Student: What is the target, and where is its site?

Tutor: It is a bacterial thioesterase domain-containing protein, possibly just one domain of it. The site spans the N-terminal loop and helix, a later helix, and neighbouring loops.

Student: The target sequence is: MDEFPENAVEMINELLGGFNKSMGLHFVKAAPNEFIAEIEINERHLQPYGIVHGGVYSGMIETLCSTGAALNVFSEGKSAVGLENTTSFLRAVRSGTLRCTARPVLTGRRSHVWEAQVTDDRDRLVATGRVRLMVLEPGSEADGITVELNRNSER

The starting 88-residue minibinder is: GKELSKEELIKKMKKVFNEIMEKHIKALKEAKENGEKNFEEIYEKYKKEVEEKVKEYIEKNPGYKELLEEMAESFIGYLRFFMNLAQQ

Modelled complex:
Amino acid sequence: MDEFPENAVEMINELLGGFNKSMGLHFVKAAPNEFIAEIEINERHLQPYGIVHGGVYSGMIETLCSTGAALNVFSEGKSAVGLENTTSFLRAVRSGTLRCTARPVLTGRRSHVWEAQVTDDRDRLVATGRVRLMVLEPGSEADGITVELNRNSER
Amino acid sequence: GKELSKEELIKKMKKVFNEIMEKHIKALKEAKENGEKNFEEIYEKYKKEVEEKVKEYIEKNPGYKELLEEMAESFIGYLRFFMNLAQQ
Repeated sequence: MDEFPENAVEMINELLGGFNKSMGLHFVKAAPNEFIAEIEINERHLQPYGIVHGGVYSGMIETLCSTGAALNVFSEGKSAVGLENTTSFLRAVRSGTLRCTARPVLTGRRSHVWEAQVTDDRDRLVATGRVRLMVLEPGSEADGITVELNRNSER
Repeated sequence: GKELSKEELIKKMKKVFNEIMEKHIKALKEAKENGEKNFEEIYEKYKKEVEEKVKEYIEKNPGYKELLEEMAESFIGYLRFFMNLAQQ
């Protein structure tokens, strides 16, 4: 019974905040084996020479892979914490829509690896990446780590 | 007499759970917009609603107890995911 709640995409978009909201990230698909989100490029995304900043690609990839891992393990009472993000920038983009598609590569008991691709309006590959995540068990150090992070962020 | 099939029971339970999730999301969104920090309280409220509904369904369908408990655990996990998302 690994089905996400009905309207998961809408609910994710309604609650997105912080960096992801600031980037204008918008999810269009949320399924156990595939997450898709888009950003419409504007000046906030551009580095000084007028092309999309590499951090936008890394941020999209991080968010989709982390959200994908989290949604897949939270139903088991577990959680996921990102460990590495490796992103390659393949093509300069100045305008239009960026589309990031993330899929699991490995969904292990202790770790996940997710990979993602970012394409432009012409479906050209403009960035790729992988995110490795640690899966944390319930009722153990996983909850302790989450509690400590939430307590620190209350300030 | 006619009994609910396993598939019909699952469908009914999912509908009830989705209604609870809609209330949870609305409450989380309002708390976030108002700068409130009561996200855990919101989560615990709707977790309790799930547990109460599951108990009702188990009482009426005791042969499906394990199935209904698994569905509830999974759904409670999603309530927690959205609580955490709202805090970010």

Are the results measured?

Tutor: No, structures and binding changes alike are computed predictions. Each trial edits the reference, the best binder so far.

Student: The first trial is K14L, N18D, Y78A and Q88E. K14 pairs with target E3, N18 hydrogen-bonds to E6, Y78 rests on F4, P5, L71 and S75, and Q88 grazes G17. How does binding shift?

Tutor: Sharply downward, in the prediction, with no reliable pose. Removing a salt bridge and a large ring together probably costs too much.

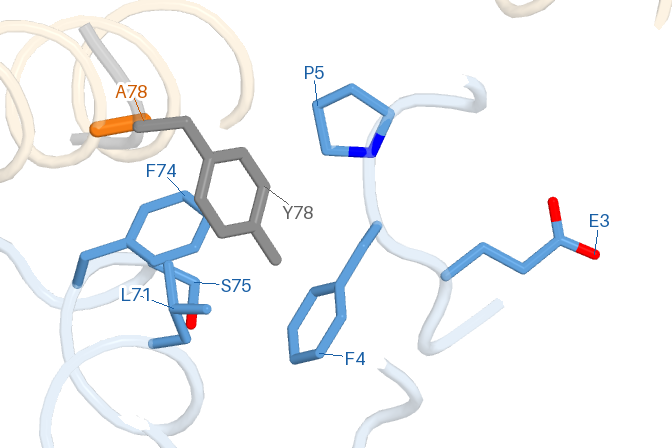
Y78A beside target F4, P5 and L71, with the old side chain gray, the new orange and target residues blue. Dashes in these pictures mark polar contacts in a single prediction; the text follows the consensus of the predictions, so the two can differ.

Student: True or false: N18H with L28V outperforms the reference. N18 hydrogen-bonds to target E6, and L28 lies against L15.

Tutor: False, it is predicted to underperform badly. H18 loses the hydrogen bond and the shorter V28 hardly reaches target L15; either could matter.

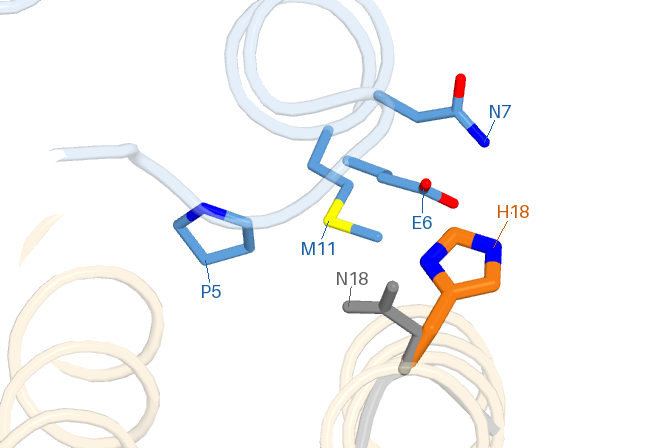
N18H near target P5, E6 and N7.

Student: L28 and L85 touch target L15, K32 bonds to its backbone, and Y78 covers F4 and P5. Following L28F, K32F, Y78R and L85M, how does the binder compare?

Tutor: Predicted binding is far worse, without a dependable pose. Arginine may suit Y78's largely nonpolar patch poorly.

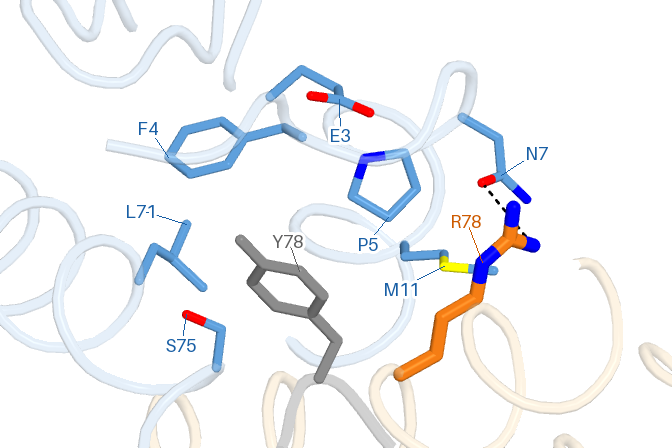
Y78R near target F4, P5 and L71.

Student: I25 contacts target M11 and L15, while E73 brushes S75. Would I25V with E73F bind weaker or stronger?

Tutor: Stronger, by prediction, so this becomes the reference. V25 keeps its partners, and F73 spreads over target E76, G77, I145 and L149. That added packing plausibly outweighs a lost hydrogen bond from N18 to target E6, though neither edit is tested alone.

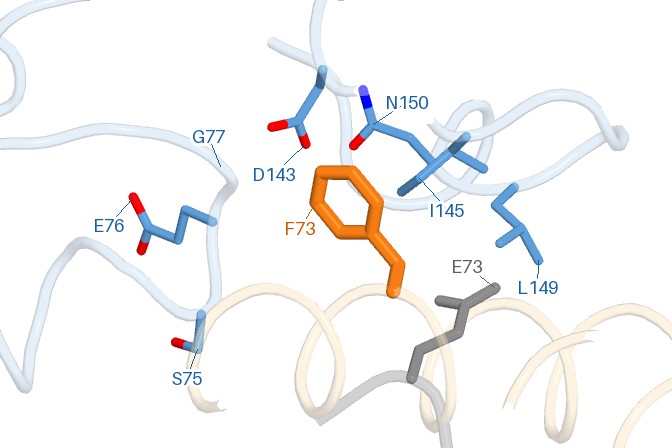
E73F near target E76, G77, I145 and L149.

Student: How does binding shift with E22L, E51D, K55S and R80W? R80 touches target F74 and bonds to the G77 and K78 backbone; the others make little or no contact.

Tutor: The modelled shift is downward. L22 gains target M11 and W80 keeps F74, but the backbone bonds from position 80 go, as does N18's to target E6. The cause is unclear.

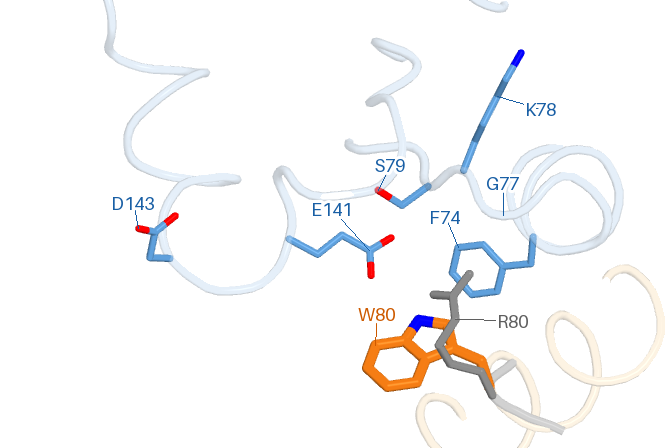
R80W near target F74, G77 and K78.

Student: E51 skims target I145, F73 covers E76 and G77, F81 meets A70, L71 and F74, and A86 touches L15. True or false: E51M, F73R, F81L and A86Q improve binding.

Tutor: False, expected binding falls steeply. The pose moves and R73 finds no steady partner. L81 keeps its neighbours and Q86 bonds to target G17's backbone, but these probably cannot replace the aromatic packing.

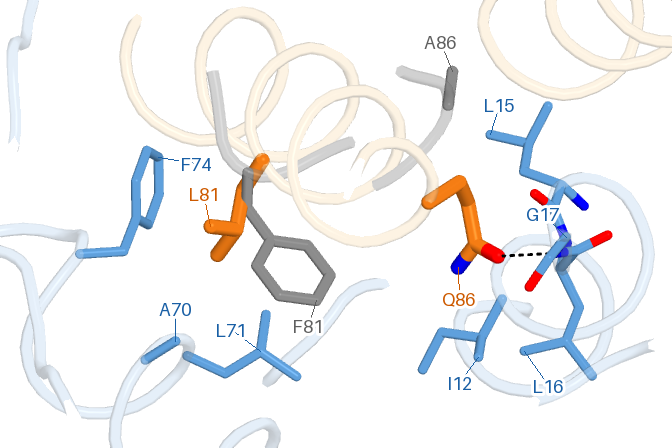
F81L and A86Q near target L15, G17, L71 and F74.

Student: N18 bonds to target E6's backbone, M21 contacts P5 and M11, E22 grazes M11, and K32 bonds to the L15 and L16 backbone. How does the binder compare following N18D, M21I, E22Y and K32Q?

Tutor: It is predicted to bind better, and becomes the reference. D18 keeps the bond despite the like charge, I21 keeps its partners, and Y22 makes scant contact. Q32 both bonds to and packs against target L15, while binder K29 gains a bond to target E14's backbone. The first helix may sit more snugly, but no single edit earns the credit.

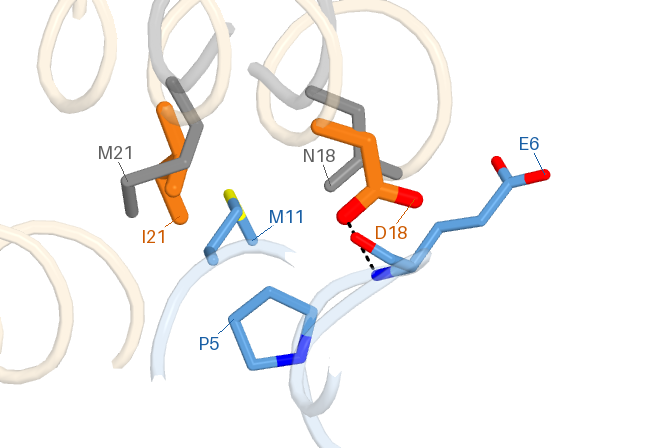
N18D and M21I near target P5, E6 and M11.

Student: Weaker or stronger with F73L, G77K, F81E and L85Q? F73 covers target E76 and G77, binder G77 grazes target F74, F81 meets L71 and F74, and L85 touches I12 and L15.

Tutor: Much weaker, most likely; no credible pose emerges. Burying charged or polar groups against that greasy surface would be costly.

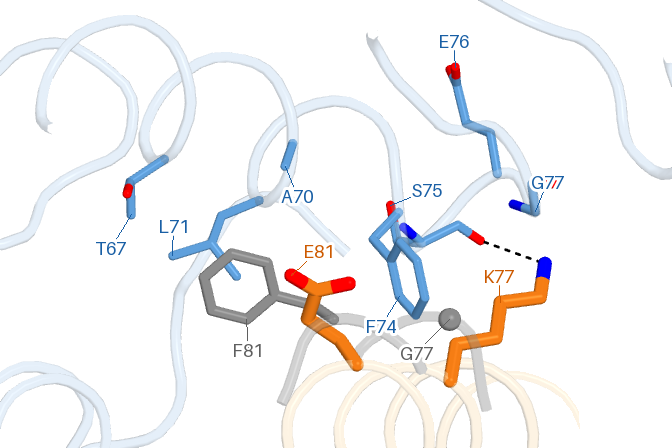
F81E and G77K near target A70, L71 and F74.

Student: K14 pairs with target E3, Y22 skims M11, F73 covers E76 and G77, and S74 bonds to S75's backbone. How do K14S, Y22R, F73K and S74A shift binding?

Tutor: Far downward, as computed. The salt bridge goes, K73 only brushes target S75, A74 loses its bond, and D18 leaves target E6. Several supports appear to give way together.

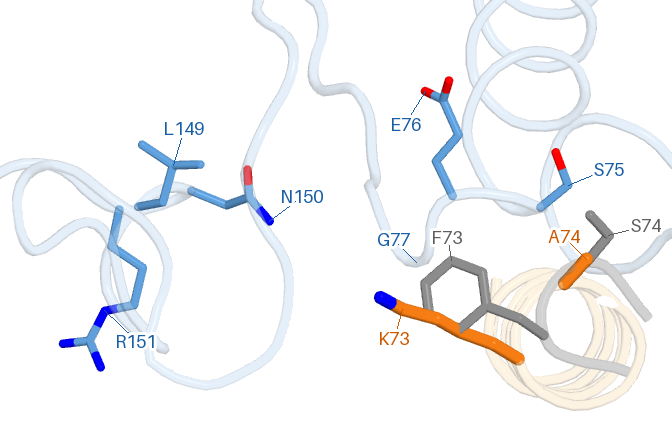
F73K and S74A near target S75, E76 and G77.

Student: True or false: K26T, K29E, E70Y and S74T beat the reference. Both lysines engage target E14, E70 is free, and S74 bonds to S75.

Tutor: False, the prediction is worse. Y70 reaches target M1, but T74 loses its bond, T26 loses a salt bridge, and E29 puts negative charge beside target E14, which probably repels it.

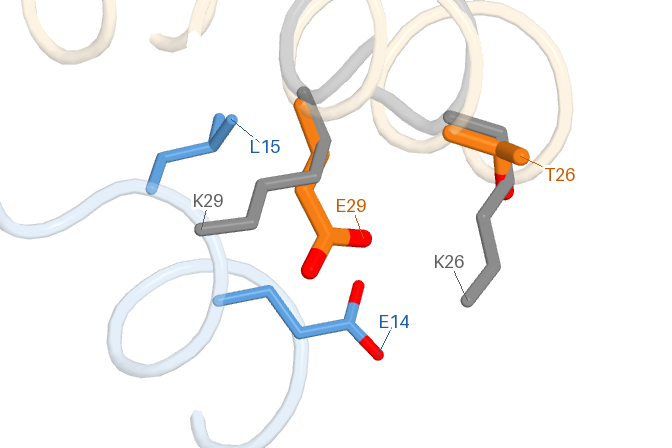
K29E and K26T near target E14 and L15.

Student: F73 lies on target E76 and G77, and F81 on T67, A70, L71 and F74. How does the binder compare following F73M and F81R?

Tutor: Far worse in the model, with no trustworthy pose. A charge on F81's nonpolar patch is a likely problem, though F73's ring goes too.

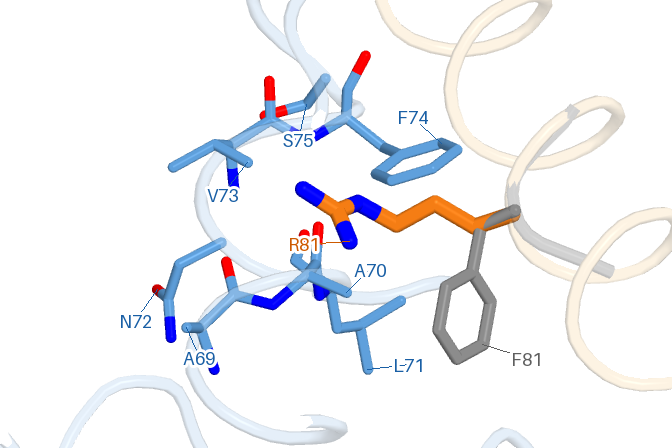
F81R, laid onto the earlier design's pose, near target A70, L71 and F74.

Student: Would E70D, F73N, R80H and F81H bind weaker or stronger? E70 is free, F73 covers target E76 and G77, and R80 and F81 share target F74.

Tutor: Much weaker, the model suggests, and placement is uncertain. Histidine keeps a ring at 81 but may be too polar; the other edits confound that reading.

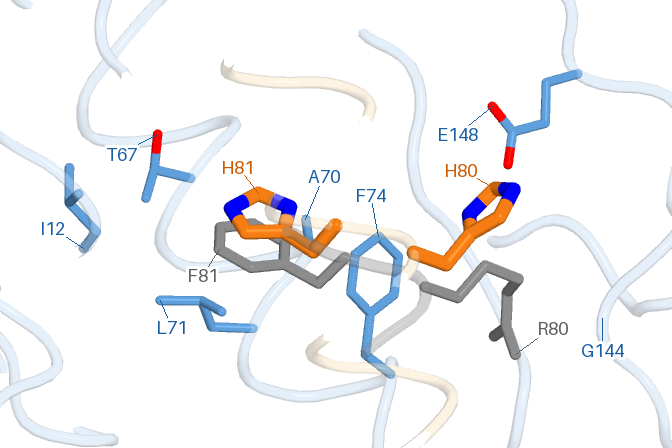
F81H and R80H near target A70, L71 and F74.

Student: K14 pairs with target E3, and I21 contacts P5 and M11. How does binding shift with K14E and I21L?

Tutor: Predicted binding drops steeply. L21 keeps its partners, but position 14 loses contact and D18 leaves target E6. Reversing the charge near this acidic loop is the likelier cause.

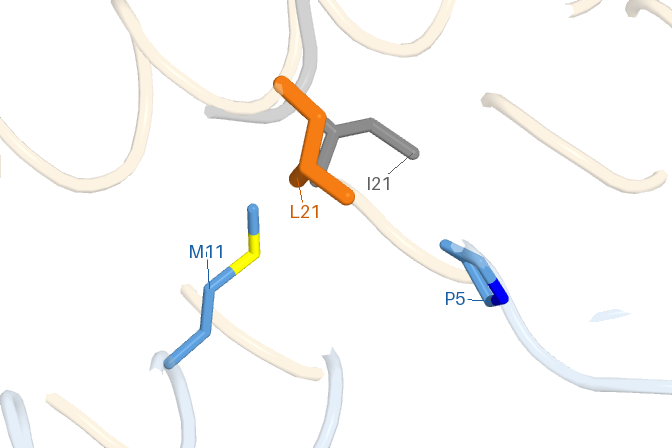
I21L near target P5 and M11.

Student: Q32 holds target L15, while R80 touches F74 and bonds to K78's backbone. True or false: Q32Y with R80Y outperforms the reference.

Tutor: False, it is expected to underperform. Y32 makes no steady contact, and Y80 keeps only target F74. Losing the hold on target L15 may contribute.

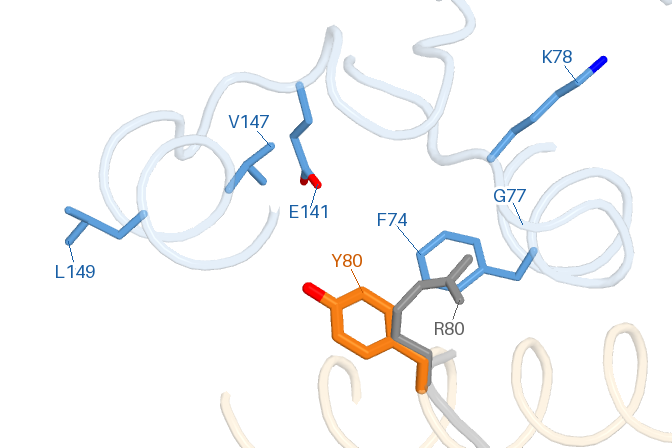
R80Y near target F74, G77 and K78.

Student: D18 bonds to target E6, K26 pairs with E14, Y78 covers F4, P5, L71 and S75, and F82 meets M11, I12 and L15. How do things compare following D18L, K26T, Y78I and F82M?

Tutor: Modelled binding is far worse, and the pose moves. L18 and T26 lose contact, I78 reaches only target P5 and F74, and M82 loses target I12. Hydrophobicity alone seems no substitute for the rings' shape, though polar links also go.

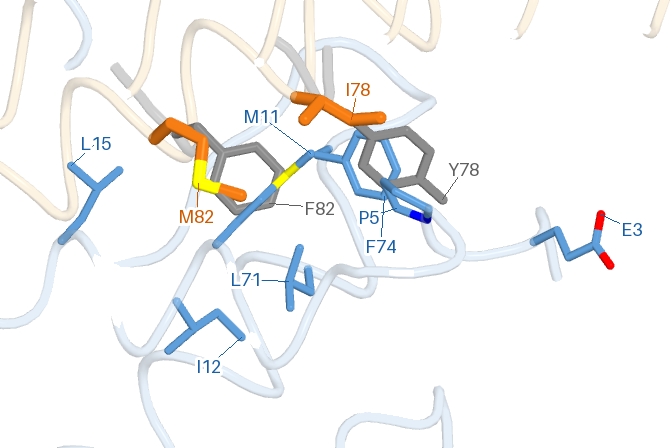
Y78I and F82M near target P5, M11, I12 and L15.

Student: Weaker or stronger with Q32W, L67M, F73R and F81H? Q32 holds target L15, L67 is free, F73 covers E76 and G77, and F81 meets L71 and F74.

Tutor: Much weaker, most likely, with no convincing pose. Again, both phenylalanines give way to more polar residues, probably sacrificing packing.

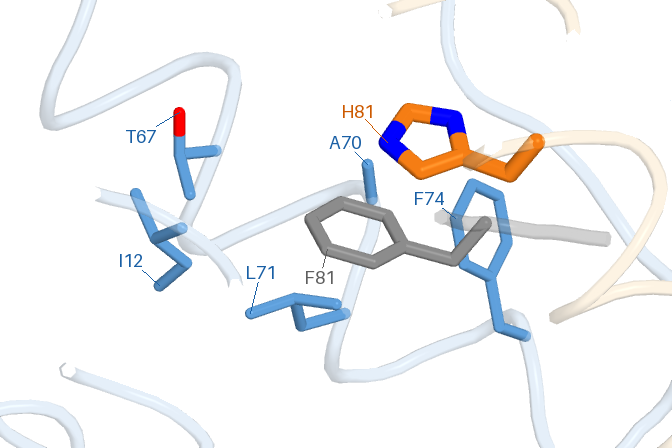
F81H near target A70, L71 and F74.

Student: Y43 and E66 lack steady contacts, while S74 and R80 bond to the backbone of target S75 and K78, respectively. How do Y43F, E66G, S74A and R80L shift binding?

Tutor: Predicted binding stays about level, and the reference stands. Both bonds vanish, while A74 still touches target S75 and L80 touches F74. Those bonds therefore look dispensable; the aromatics tried at 80 may have fitted poorly, or suffered from their companion edits.

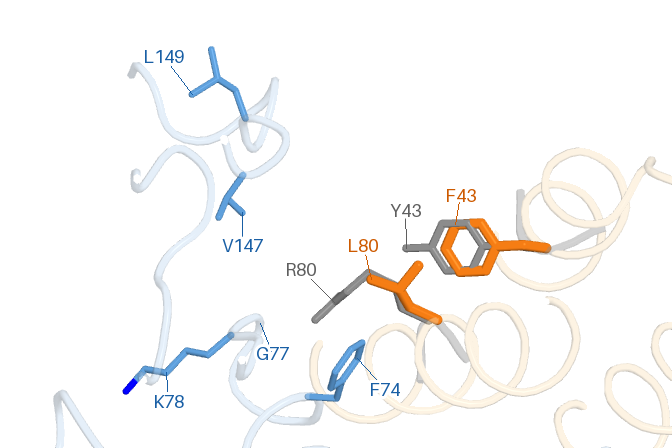
R80L and Y43F, with target F74, G77 and K78.

Student: True or false: Y43F with A86F outperforms the reference. Y43 is away from the target, and A86 touches target L15.

Tutor: False, it is predicted to do far worse. F86 still touches target L15, but Q32 loses it and K29 stops packing on target E14. Since Y43F was tolerated in the previous trial, F86's bulk probably pushes the first helix away.

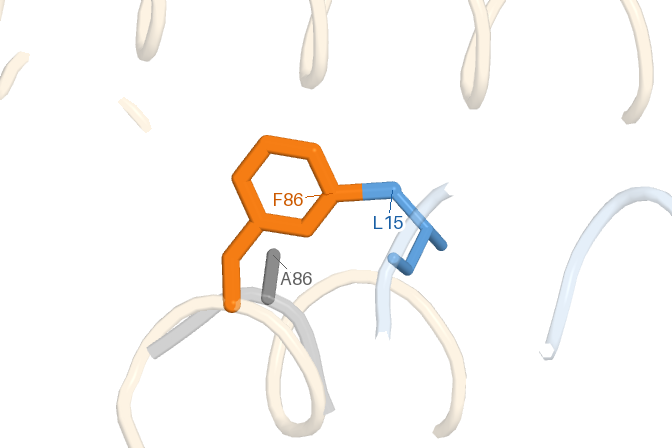
A86F beside target L15.

Student: Which design is best overall?

Tutor: The one carrying I25V and E73F, then N18D, M21I, E22Y and K32Q. It is predicted to bind better than the start, with a confidently modelled interface: GKELSKEELIKKMKKVFDEIIYKHVKALKEAQENGEKNFEEIYEKYKKEVEEKVKEYIEKNPGYKELLEEMAFSFIGYLRFFMNLAQQ

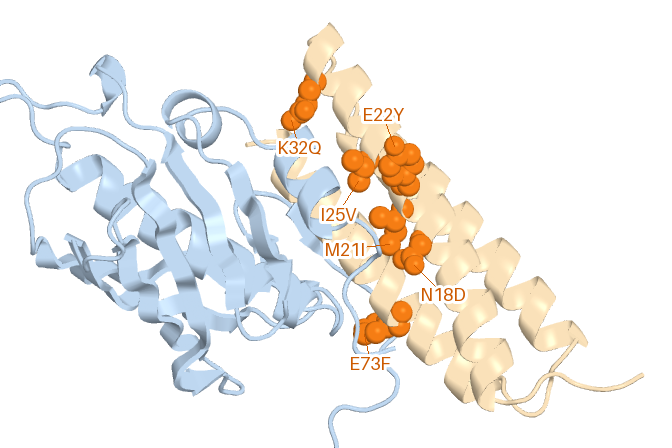
The final complex, target pale blue and binder pale orange, with side chains that differ from the start as orange spheres.

Student: What does this target want from a binder?

Tutor: The predictions favor a hydrophobic centre, although grouped edits blur individual contributions. Binder Y78, F81 and F82 supply rings for target F4, P5, M11, I12, L71 and F74, and F73 extends the packing to target E76 and G77. Aliphatic I21, V25, L28 and L85 cover the stretch from target P5 to L15.

Around that, they favor lysines at binder 14, 26 and 29 facing target E3 and E14, a small hydrogen-bonding residue at 18, and glutamine at 32. Positions 74 and 80 tolerate alanine and leucine. They disfavor polar or smaller replacements for the central rings, acids at 14 or 29, and bulk at 86.